# Fitting a helical binder to an OmpR/PhoB-type domain

How do you cover a greasy patch when charged residues crowd its edges? That is the problem posed by this bacterial OmpR/PhoB-type domain-containing protein. The site is a helix and the loop leading into it, where valine, leucine and phenylalanine lie among aspartate, arginine and lysine. A binder has to shield the hydrocarbon from water while leaving the charges solvated or paired.

All structures here are computer models, and each effect on binding is predicted by scoring them, not measured.

Target sequence: MNGLVIDKGRHRVTLHGLELQLTMTEFGILTLLAEKQGWVFSRQQIIDAVRGYDFLVTPRAVDVQIFGLRKKLGDFGTMIETVRGMGYRFKSQEEGNDSL

Starting binder: SEERLARLYGLEEDEYLLDALVDLPGELENRIPTSPEMRRLIESFRASARAARDEFRAAGGTGSPAYYAGIRDRFYDRYIRFAARLQELQRRQ

Folding the sequences together gives this model.
């Protein structure tokens, strides 16, 4: 954890102790993905989860939102993975399938 | 080399984003009723997105990483302004 802290109750995200300025849509995507790490969410599932916010969300807009979110997450941006043809996921902490 | 392959994959992701920005206007037109002002804004954005993608492709993979990131980042910033303006116009409908 040490770098990224998500406070759902206060709608606040900090990275290395500094608060990130996420839009409501970005926050919704991040919390959806991080809540079920390793799980692939389709673009439509992401749209459905954030539709109540004030952004005009289409499947391609999801891609653009992911780009912006990754950029704001800095070195943690790689935790959001594109699964080609399926959608996006937050990288599992237990990949420990490290058969390194 | 793996460094060359990683660079090519990074360029592919950047171009994928630009493709998304080019496609997005049509998706918006299909999902919301638009006023003439909104349609002009969408058309102007679409033209700008296509121009950014053309600029990206014209370098043929030979530009520096910073060059390609610059095109992508400048156009992402334009998208942010476009989205904000479009939302404002939609709220007035």
């Amino acid at each position: 954890m040490n770098g990224l802290v998500i406070d759902k109750g206060r709608h606040r995200v900090t990275l290395h102790g500094l608060e990130l300025q996420l839009t409501m849509t970005e926050f919704g995507i991040l919390t959806l993905l991080a809540e079920k790490q390793g799980w692939v969410f389709s673009r439509q599932q992401i749209i459905d989860a954030v539709r109540g916010y004030d952004f005009l969300v289409t499947p391609r807009a999801v891609d653009v939102q992911i780009f912006g979110l990754r950029k704001k997450l800095g070195d943690f941006g790689t935790m959001i993975e594109t699964v080609r043809g399926m959608g996006y996921r937050f990288k599992s902490q237990e990949e420990g399938n490290d058969s390194l | 080399s793996e460094e060359r392959l990683a660079r090519l994959y990074g360029l592919e992701e950047d171009e994928y984003l630009l493709d998304a920005l080019v496609d997005l206007p049509g998706e918006l037109e299909n999902r919301i009723p638009t006023s003439p002002e909104m349609r002009r804004l969408i058309e102007s954005f679409r033209a700008s997105a296509r121009a950014a993608r053309d600029e990206f492709r014209a370098a043929g993979g030979t530009g520096s990483p910073a060059y390609y990131a610059g095109i992508r980042d400048r156009f992402y910033d334009r998208y942010i302004r476009f989205a904000a303006r479009l939302q404002e116009l939609q709220r007035r409908q």

The binder uses its helices 1 and 3 to meet the target's loop (Asp54 to Thr58) and helix (Pro59 to Lys71). Each step makes substitutions in the best binder so far, called the reference, and is judged against it.

## Along the target's helix and loop

What do Leu17Arg and Asp23Trp do in helix 1? Predicted affinity decreases sharply, and no reliable pose emerges. In the reference, binder Leu17 rests on target Val64 and Phe67, and binder Asp23 pairs with target Arg60. Putting charge on a hydrophobic patch and removing a salt bridge could both be costly.

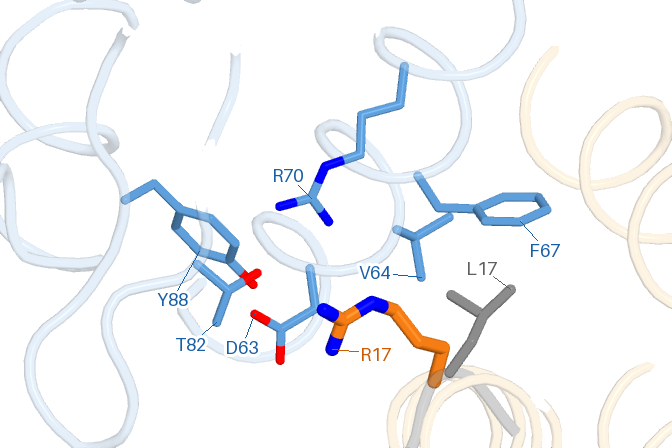
Leu17Arg near target Val64 and Phe67, with the old side chain gray, the new one orange and target residues blue. Dashes in these pictures mark polar contacts in a single prediction; the description keeps to bonds found in a majority of the models.

How does the binder take Glu13Gln, Tyr16Phe, Leu21Val and Tyr79Glu? The variant is far inferior by the score, and its placement is uncertain. It gives up the charge that pairs with target Arg84 and the tyrosine that hydrogen-bonds to target Arg43. Binder positions 21 and 79, both originally against target Val64, become shorter and charged, respectively.

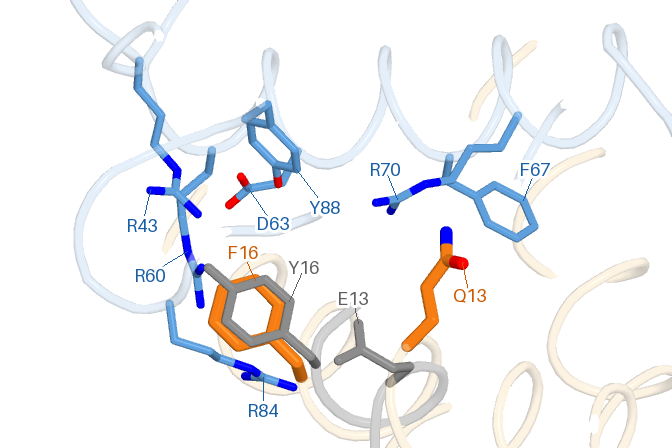
Tyr16Phe and Glu13Gln, overlaid on the reference pose near target Arg43, Asp63 and Arg84.

What about Leu17Phe, Arg31Met, Leu86His and Gln87Glu? Together they are predicted to destabilize the complex. Binder Phe17 still covers target Val64 and Phe67, so the cost may lie at the target's loop. There, binder Met31 shifts from Thr58 to Val57, binder residues 28 and 86 slip off Leu56, and binder Glu87 lacks the hydrogen bond to Asp54's backbone.

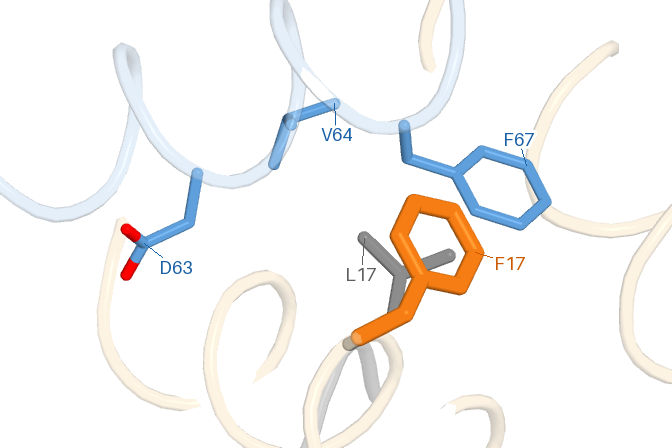
Leu17Phe beside target Asp63, Val64 and Phe67.

Where do Ile32Val, in a binder loop, and Leu86Glu, in helix 3, lead? To a large decrease in predicted affinity, with no dependable bound model. Binder Ile32 only grazes target Leu56 in the reference, whereas binder Leu86 sits against it. A carboxylate is plausibly a poor partner for that leucine.

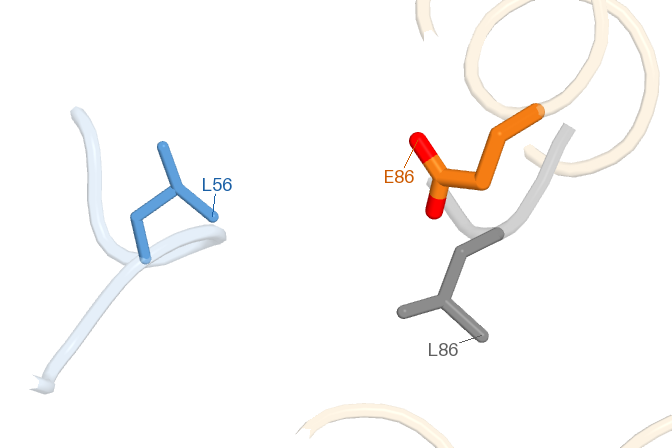
Leu86Glu beside target Leu56.

How do Glu13Leu, Leu17Met, Leu28Lys and Gln87Ile fare? They are predicted to destabilize the complex greatly, leaving its geometry unresolved. The new side chains at 13 and 87 cannot make the old polar bonds to target Arg84 and Asp54, and lysine brings charge where binder Leu28 meets target Leu56 and Thr58.

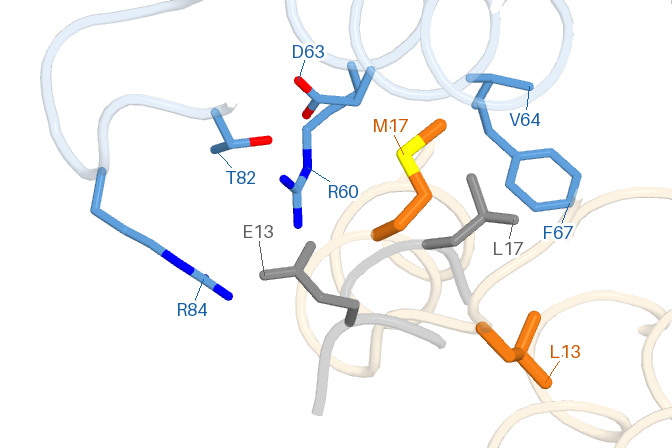
Leu17Met and Glu13Leu, overlaid on the reference pose near target Val64, Phe67 and Arg84.

What happens with Gln87Asn and Gln90Lys, near the end of helix 3? Predicted affinity is essentially unchanged, so the reference stays. The shorter binder Asn87 still touches target Phe55 but loses the hydrogen bond to target Asp54's backbone. Binder Lys90 gains contact with that same phenylalanine, perhaps offsetting the loss.

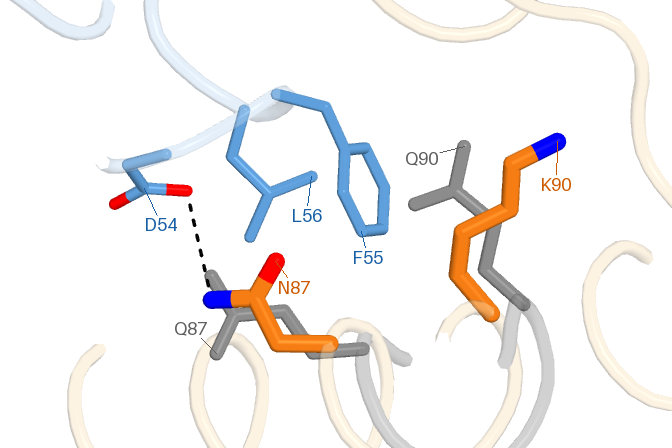
Gln87Asn and Gln90Lys beside target Asp54, Phe55 and Leu56.

And Leu24Lys, Ile32Leu, Asp73Ser and Tyr76Leu? By the score this design is far inferior, and it has no trustworthy pose. In the reference, binder Tyr76 spans target Val64, Phe67 and Gly68, while binder Asp73 pairs with target Lys71. Losing both may hurt, as may putting binder Lys24 beside the positive target Arg60.

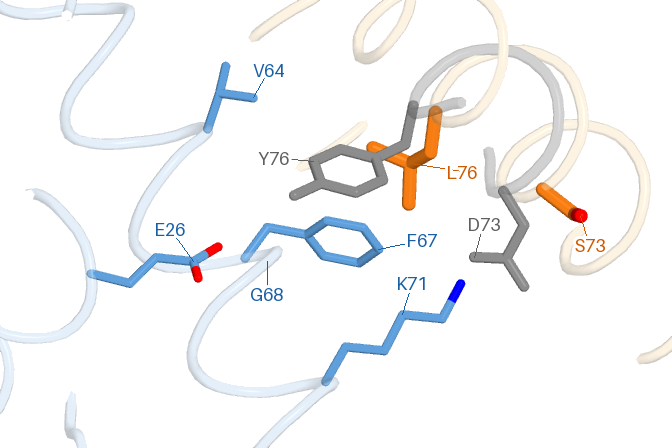
Tyr76Leu and Asp73Ser, overlaid on the reference pose near target Phe67, Gly68 and Lys71.

## The charged rim

What comes of Tyr16Asp, Leu21Met, Arg31Gln and Ser35Thr? Predicted affinity increases, and all four enter the reference. Binder position 16 trades a hydrogen bond to target Arg43 and packing against target Asp63 for a salt bridge with target Arg84. Binder Met21 and Gln31 stay on target Val64 and Thr58, respectively, and binder Thr35 has no lasting contact. Binder Ile32 and Leu86 also pick up target Phe55, so the gain could reflect charge pairing, packing or both.

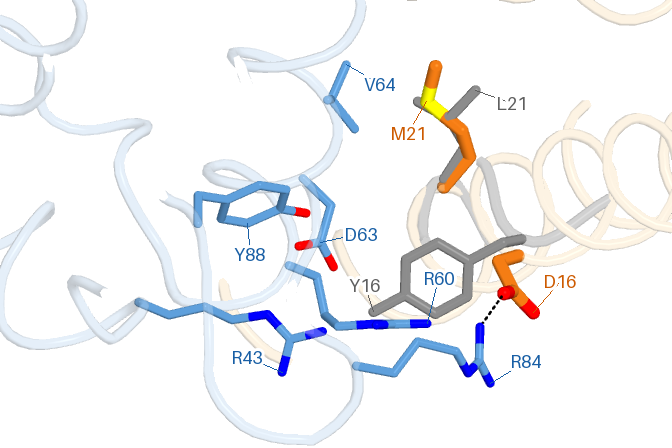
Tyr16Asp and Leu21Met near target Arg43, Val64 and Arg84.

How does this reference respond to Glu27Val, Leu28Met, Gln31Phe and Gln87Arg? The set is predicted to destabilize the complex severely. Binder Glu27 hydrogen-bonds to target Thr58 and the backbone of target Arg60, whereas valine merely touches the threonine. Binder Met28 only brushes target Leu56, and binder Phe31 finds no steady partner. A new hydrogen bond from binder Arg87 to the backbone of target Tyr53 apparently cannot compensate.

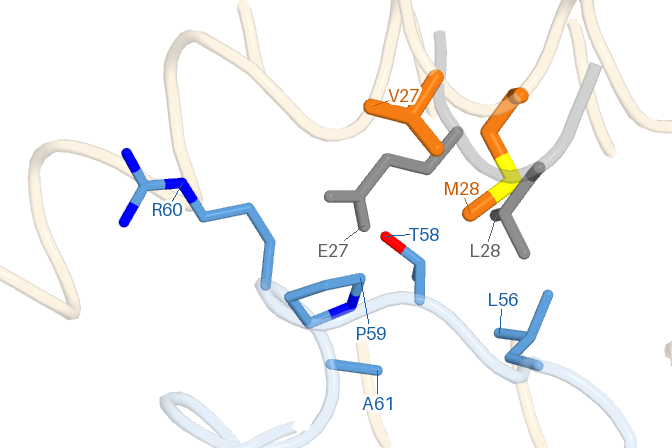
Glu27Val and Leu28Met beside target Leu56, Thr58 and Arg60.

What follows from Leu17Ala, Asp23Glu, Tyr76Val and Gln87Lys? Predicted affinity decreases steeply, and the binder cannot be placed with confidence. Binder Leu17 and Tyr76 both cover target Val64 and Phe67, so shrinking them together probably uncovers much of the hydrophobic patch.

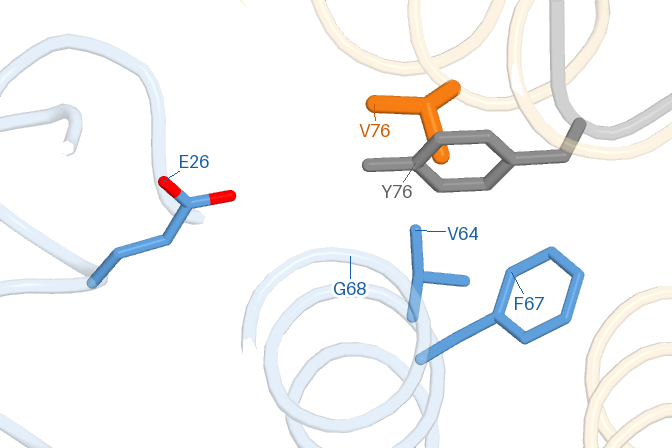
Tyr76Val near target Val64, Phe67 and Gly68.

What if the substitutions are Met21Leu, Pro25Arg, Gln31Phe and Gln87Arg? The result is much inferior by the score, with no reliable structure to inspect. Binder Leu21 simply restores the starting residue, binder Pro25 has no steady target contact to lose, and position 31 puts a bulky ring where glutamine meets target Thr58. The contacts do not single out a cause.

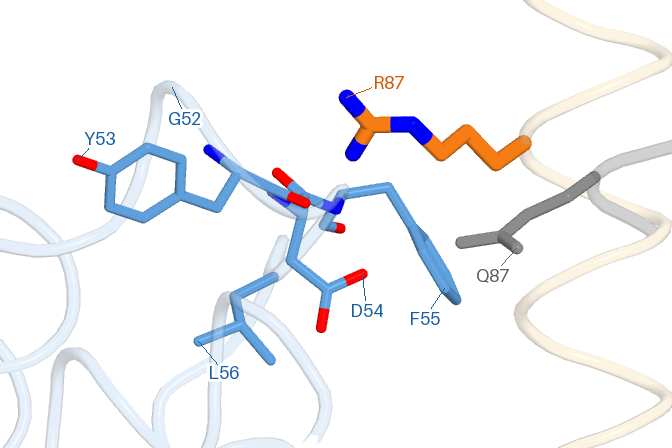
Gln87Arg near target Tyr53, Asp54 and Phe55.

What if Gln87Arg comes with Leu24Ala? This pair is predicted to stabilize the complex, and both are carried forward. Binder Arg87 turns a hydrogen bond with target Asp54 into a salt bridge and lies along target Phe55 and Leu56. Binder Ala24 touches target Arg60 as well as Ala61, and binder Asp16 gains a salt bridge and a backbone hydrogen bond with that arginine. The smaller alanine may let helix 1 settle closer, although binder Gln31 and Leu86 lose their contacts with target Thr58 and Phe55.

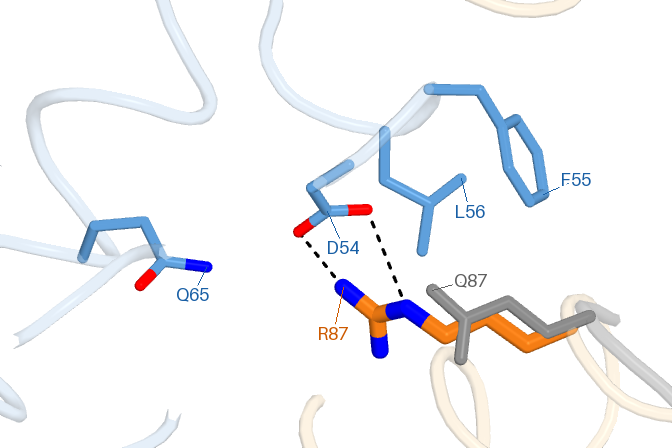
Gln87Arg near target Asp54, Phe55 and Leu56.

## Around the first turn of the target's helix

How do Asp23Asn, Glu27Leu, Leu86Pro and Arg87Leu compare? They bring a large decrease in predicted affinity and leave the pose in doubt. Leucine side chains can neither hydrogen-bond to target Thr58 nor pair with target Asp54, and proline may distort the binder's helix 3.

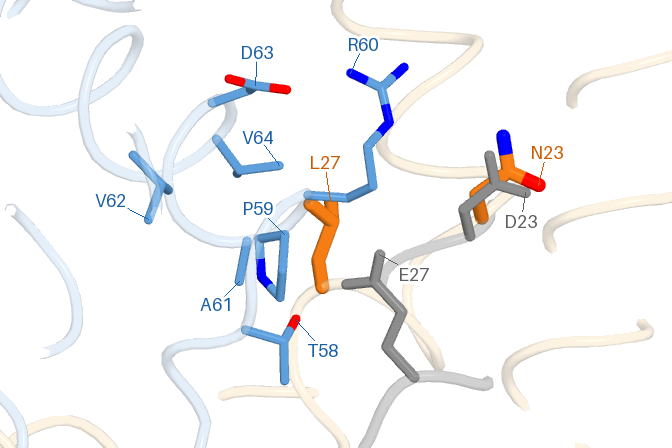
Glu27Leu and Asp23Asn, overlaid on the reference pose near target Thr58, Pro59 and Arg60.

What is the effect of Tyr9Lys with Leu17Phe? The variant is far inferior by the score. Binder position 9 has no steady contact either way, and binder Phe17 keeps target Val64 and Phe67. However, target Arg60 loses its salt bridge to binder Asp16 and its contact with binder Ala20. The larger ring or the added charge may be shifting helix 1.

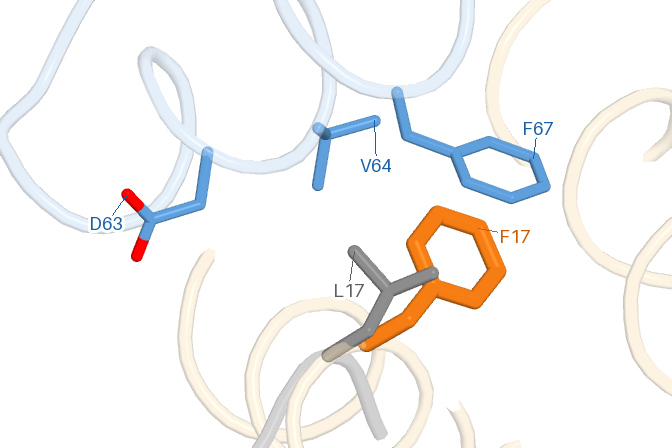
Leu17Phe with target Asp63, Val64 and Phe67.

Where do Met21Leu, Asp23Trp, Tyr76Ile and Ala83Met leave the design? They are predicted to destabilize the complex heavily, and no convincing pose is found. Branched isoleucine may not copy the fit of a flat ring over target Gly68, while tryptophan could crowd target Arg60.

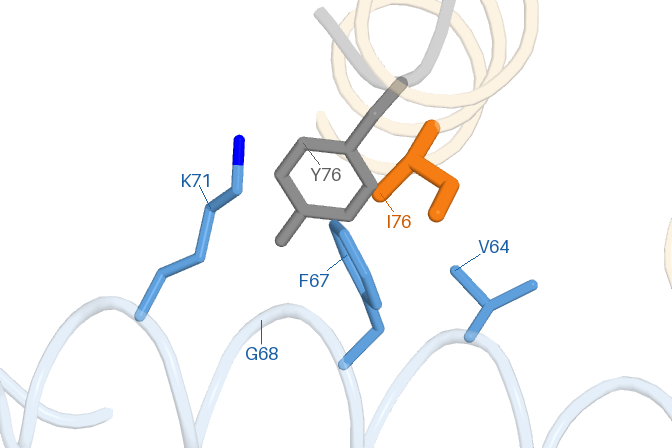
Tyr76Ile near target Val64, Phe67 and Gly68.

What do Asp23Gln, Glu27Tyr, Leu28Val and Gln90Tyr bring? Predicted affinity decreases by a wide margin. Binder Tyr27 touches target Thr58 without glutamate's hydrogen bonds, and binder Val28 retains only target Leu56. Binder residues 16, 23 and 24 all loosen or lose contacts with target Arg60. Since binder Tyr90 stays on target Phe55, helix 1 is the likelier source of trouble.

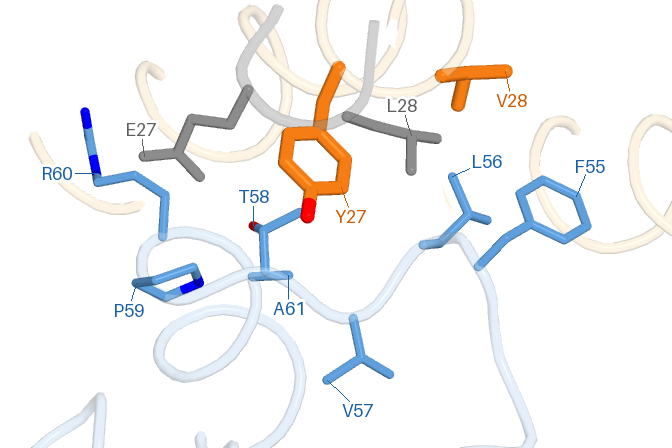
Glu27Tyr and Leu28Val beside target Leu56, Thr58 and Arg60.

How about Ala24Ile and Glu27Asp? The pair is inferior by the score. Binder Ile24 keeps target Arg60 and Ala61, but binder Asp27 loses the hydrogen bonds to target Thr58 and the Arg60 backbone. Aspartate has glutamate's charge and one carbon less, which suggests that reach matters, though isoleucine's bulk may contribute. New contacts from binder Glu13 to target Thr82 and binder Leu86 to target Phe55 do not close the gap.

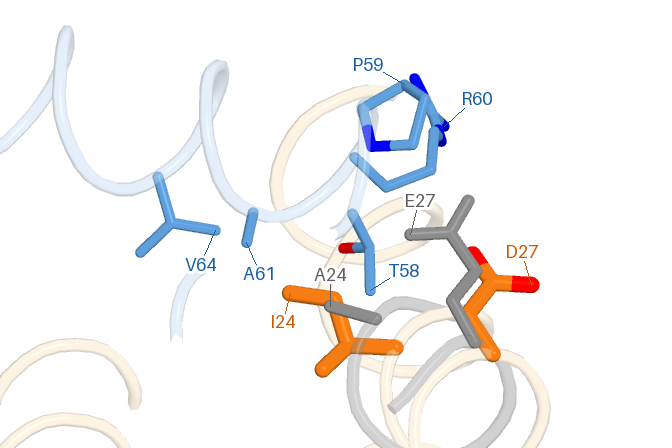
Glu27Asp and Ala24Ile beside target Thr58, Arg60 and Ala61.

## The edge of the interface

What changes with Tyr9Glu, Phe75Ala, Ile80Leu and Gln90Arg? This variant is superior by the score and becomes the reference. Binder positions 9, 75 and 80 have no steady target contact before or after, and binder Arg90 lies against target Phe55 as glutamine does. Arginine can interact favorably with an aromatic ring, but the contacts alone do not explain the gain.

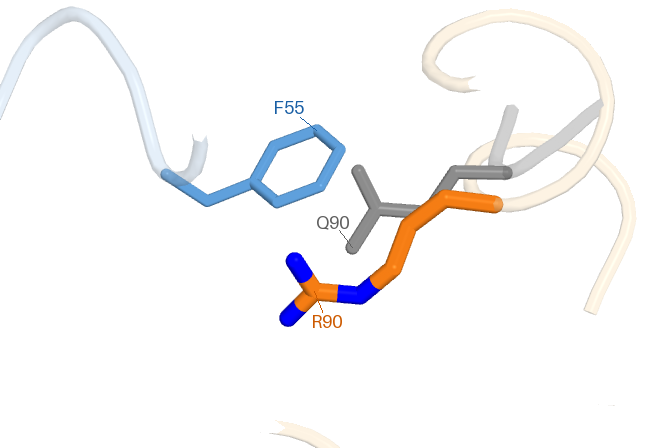
Gln90Arg beside target Phe55.

## The whole interface

That design is the best overall, with predicted affinity far above the start. It carries Tyr9Glu, Tyr16Asp, Leu21Met, Leu24Ala, Arg31Gln, Ser35Thr, Phe75Ala, Ile80Leu, Gln87Arg and Gln90Arg, and its interface is modelled with confidence.

Final binder: SEERLARLEGLEEDEDLLDAMVDAPGELENQIPTTPEMRRLIESFRASARAARDEFRAAGGTGSPAYYAGIRDRAYDRYLRFAARLRELRRRQ

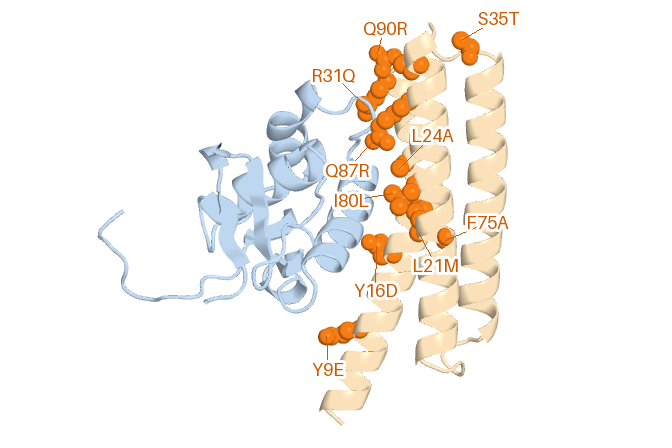
The final complex, with the target pale blue, the binder pale orange and side chains that differ from the start as orange spheres.

Because every step combines substitutions, preferences at single positions are inferences. Over target Val64 and Phe67, the predictions favor a hydrophobic cover made of binder Leu17, Met21, Tyr76 and Tyr79, bordered by a salt bridge from binder Asp73 to target Lys71.

At the start of the target's helix, they favor glutamate at binder position 27, long enough to hydrogen-bond to target Thr58 and the Arg60 backbone. That arginine is surrounded by small binder residues, Ala20 and Ala24, and acidic ones, Asp16 and Asp23, although Asp16 also sits near the like charge of target Asp63. On the target's loop, they favor binder Leu28, Ile32 and Leu86 around target Phe55 and Leu56, with binder Arg87 reaching target Asp54 and binder Arg90 against the phenylalanine.

The predictions argue against charge at binder positions 17, 28, 79 and 86, a ring at 17, an aliphatic replacement for Tyr76, and shortening Glu27 or removing its carboxylate. They favor keeping both hydrophobic patches covered and meeting the charges around them with opposite ones.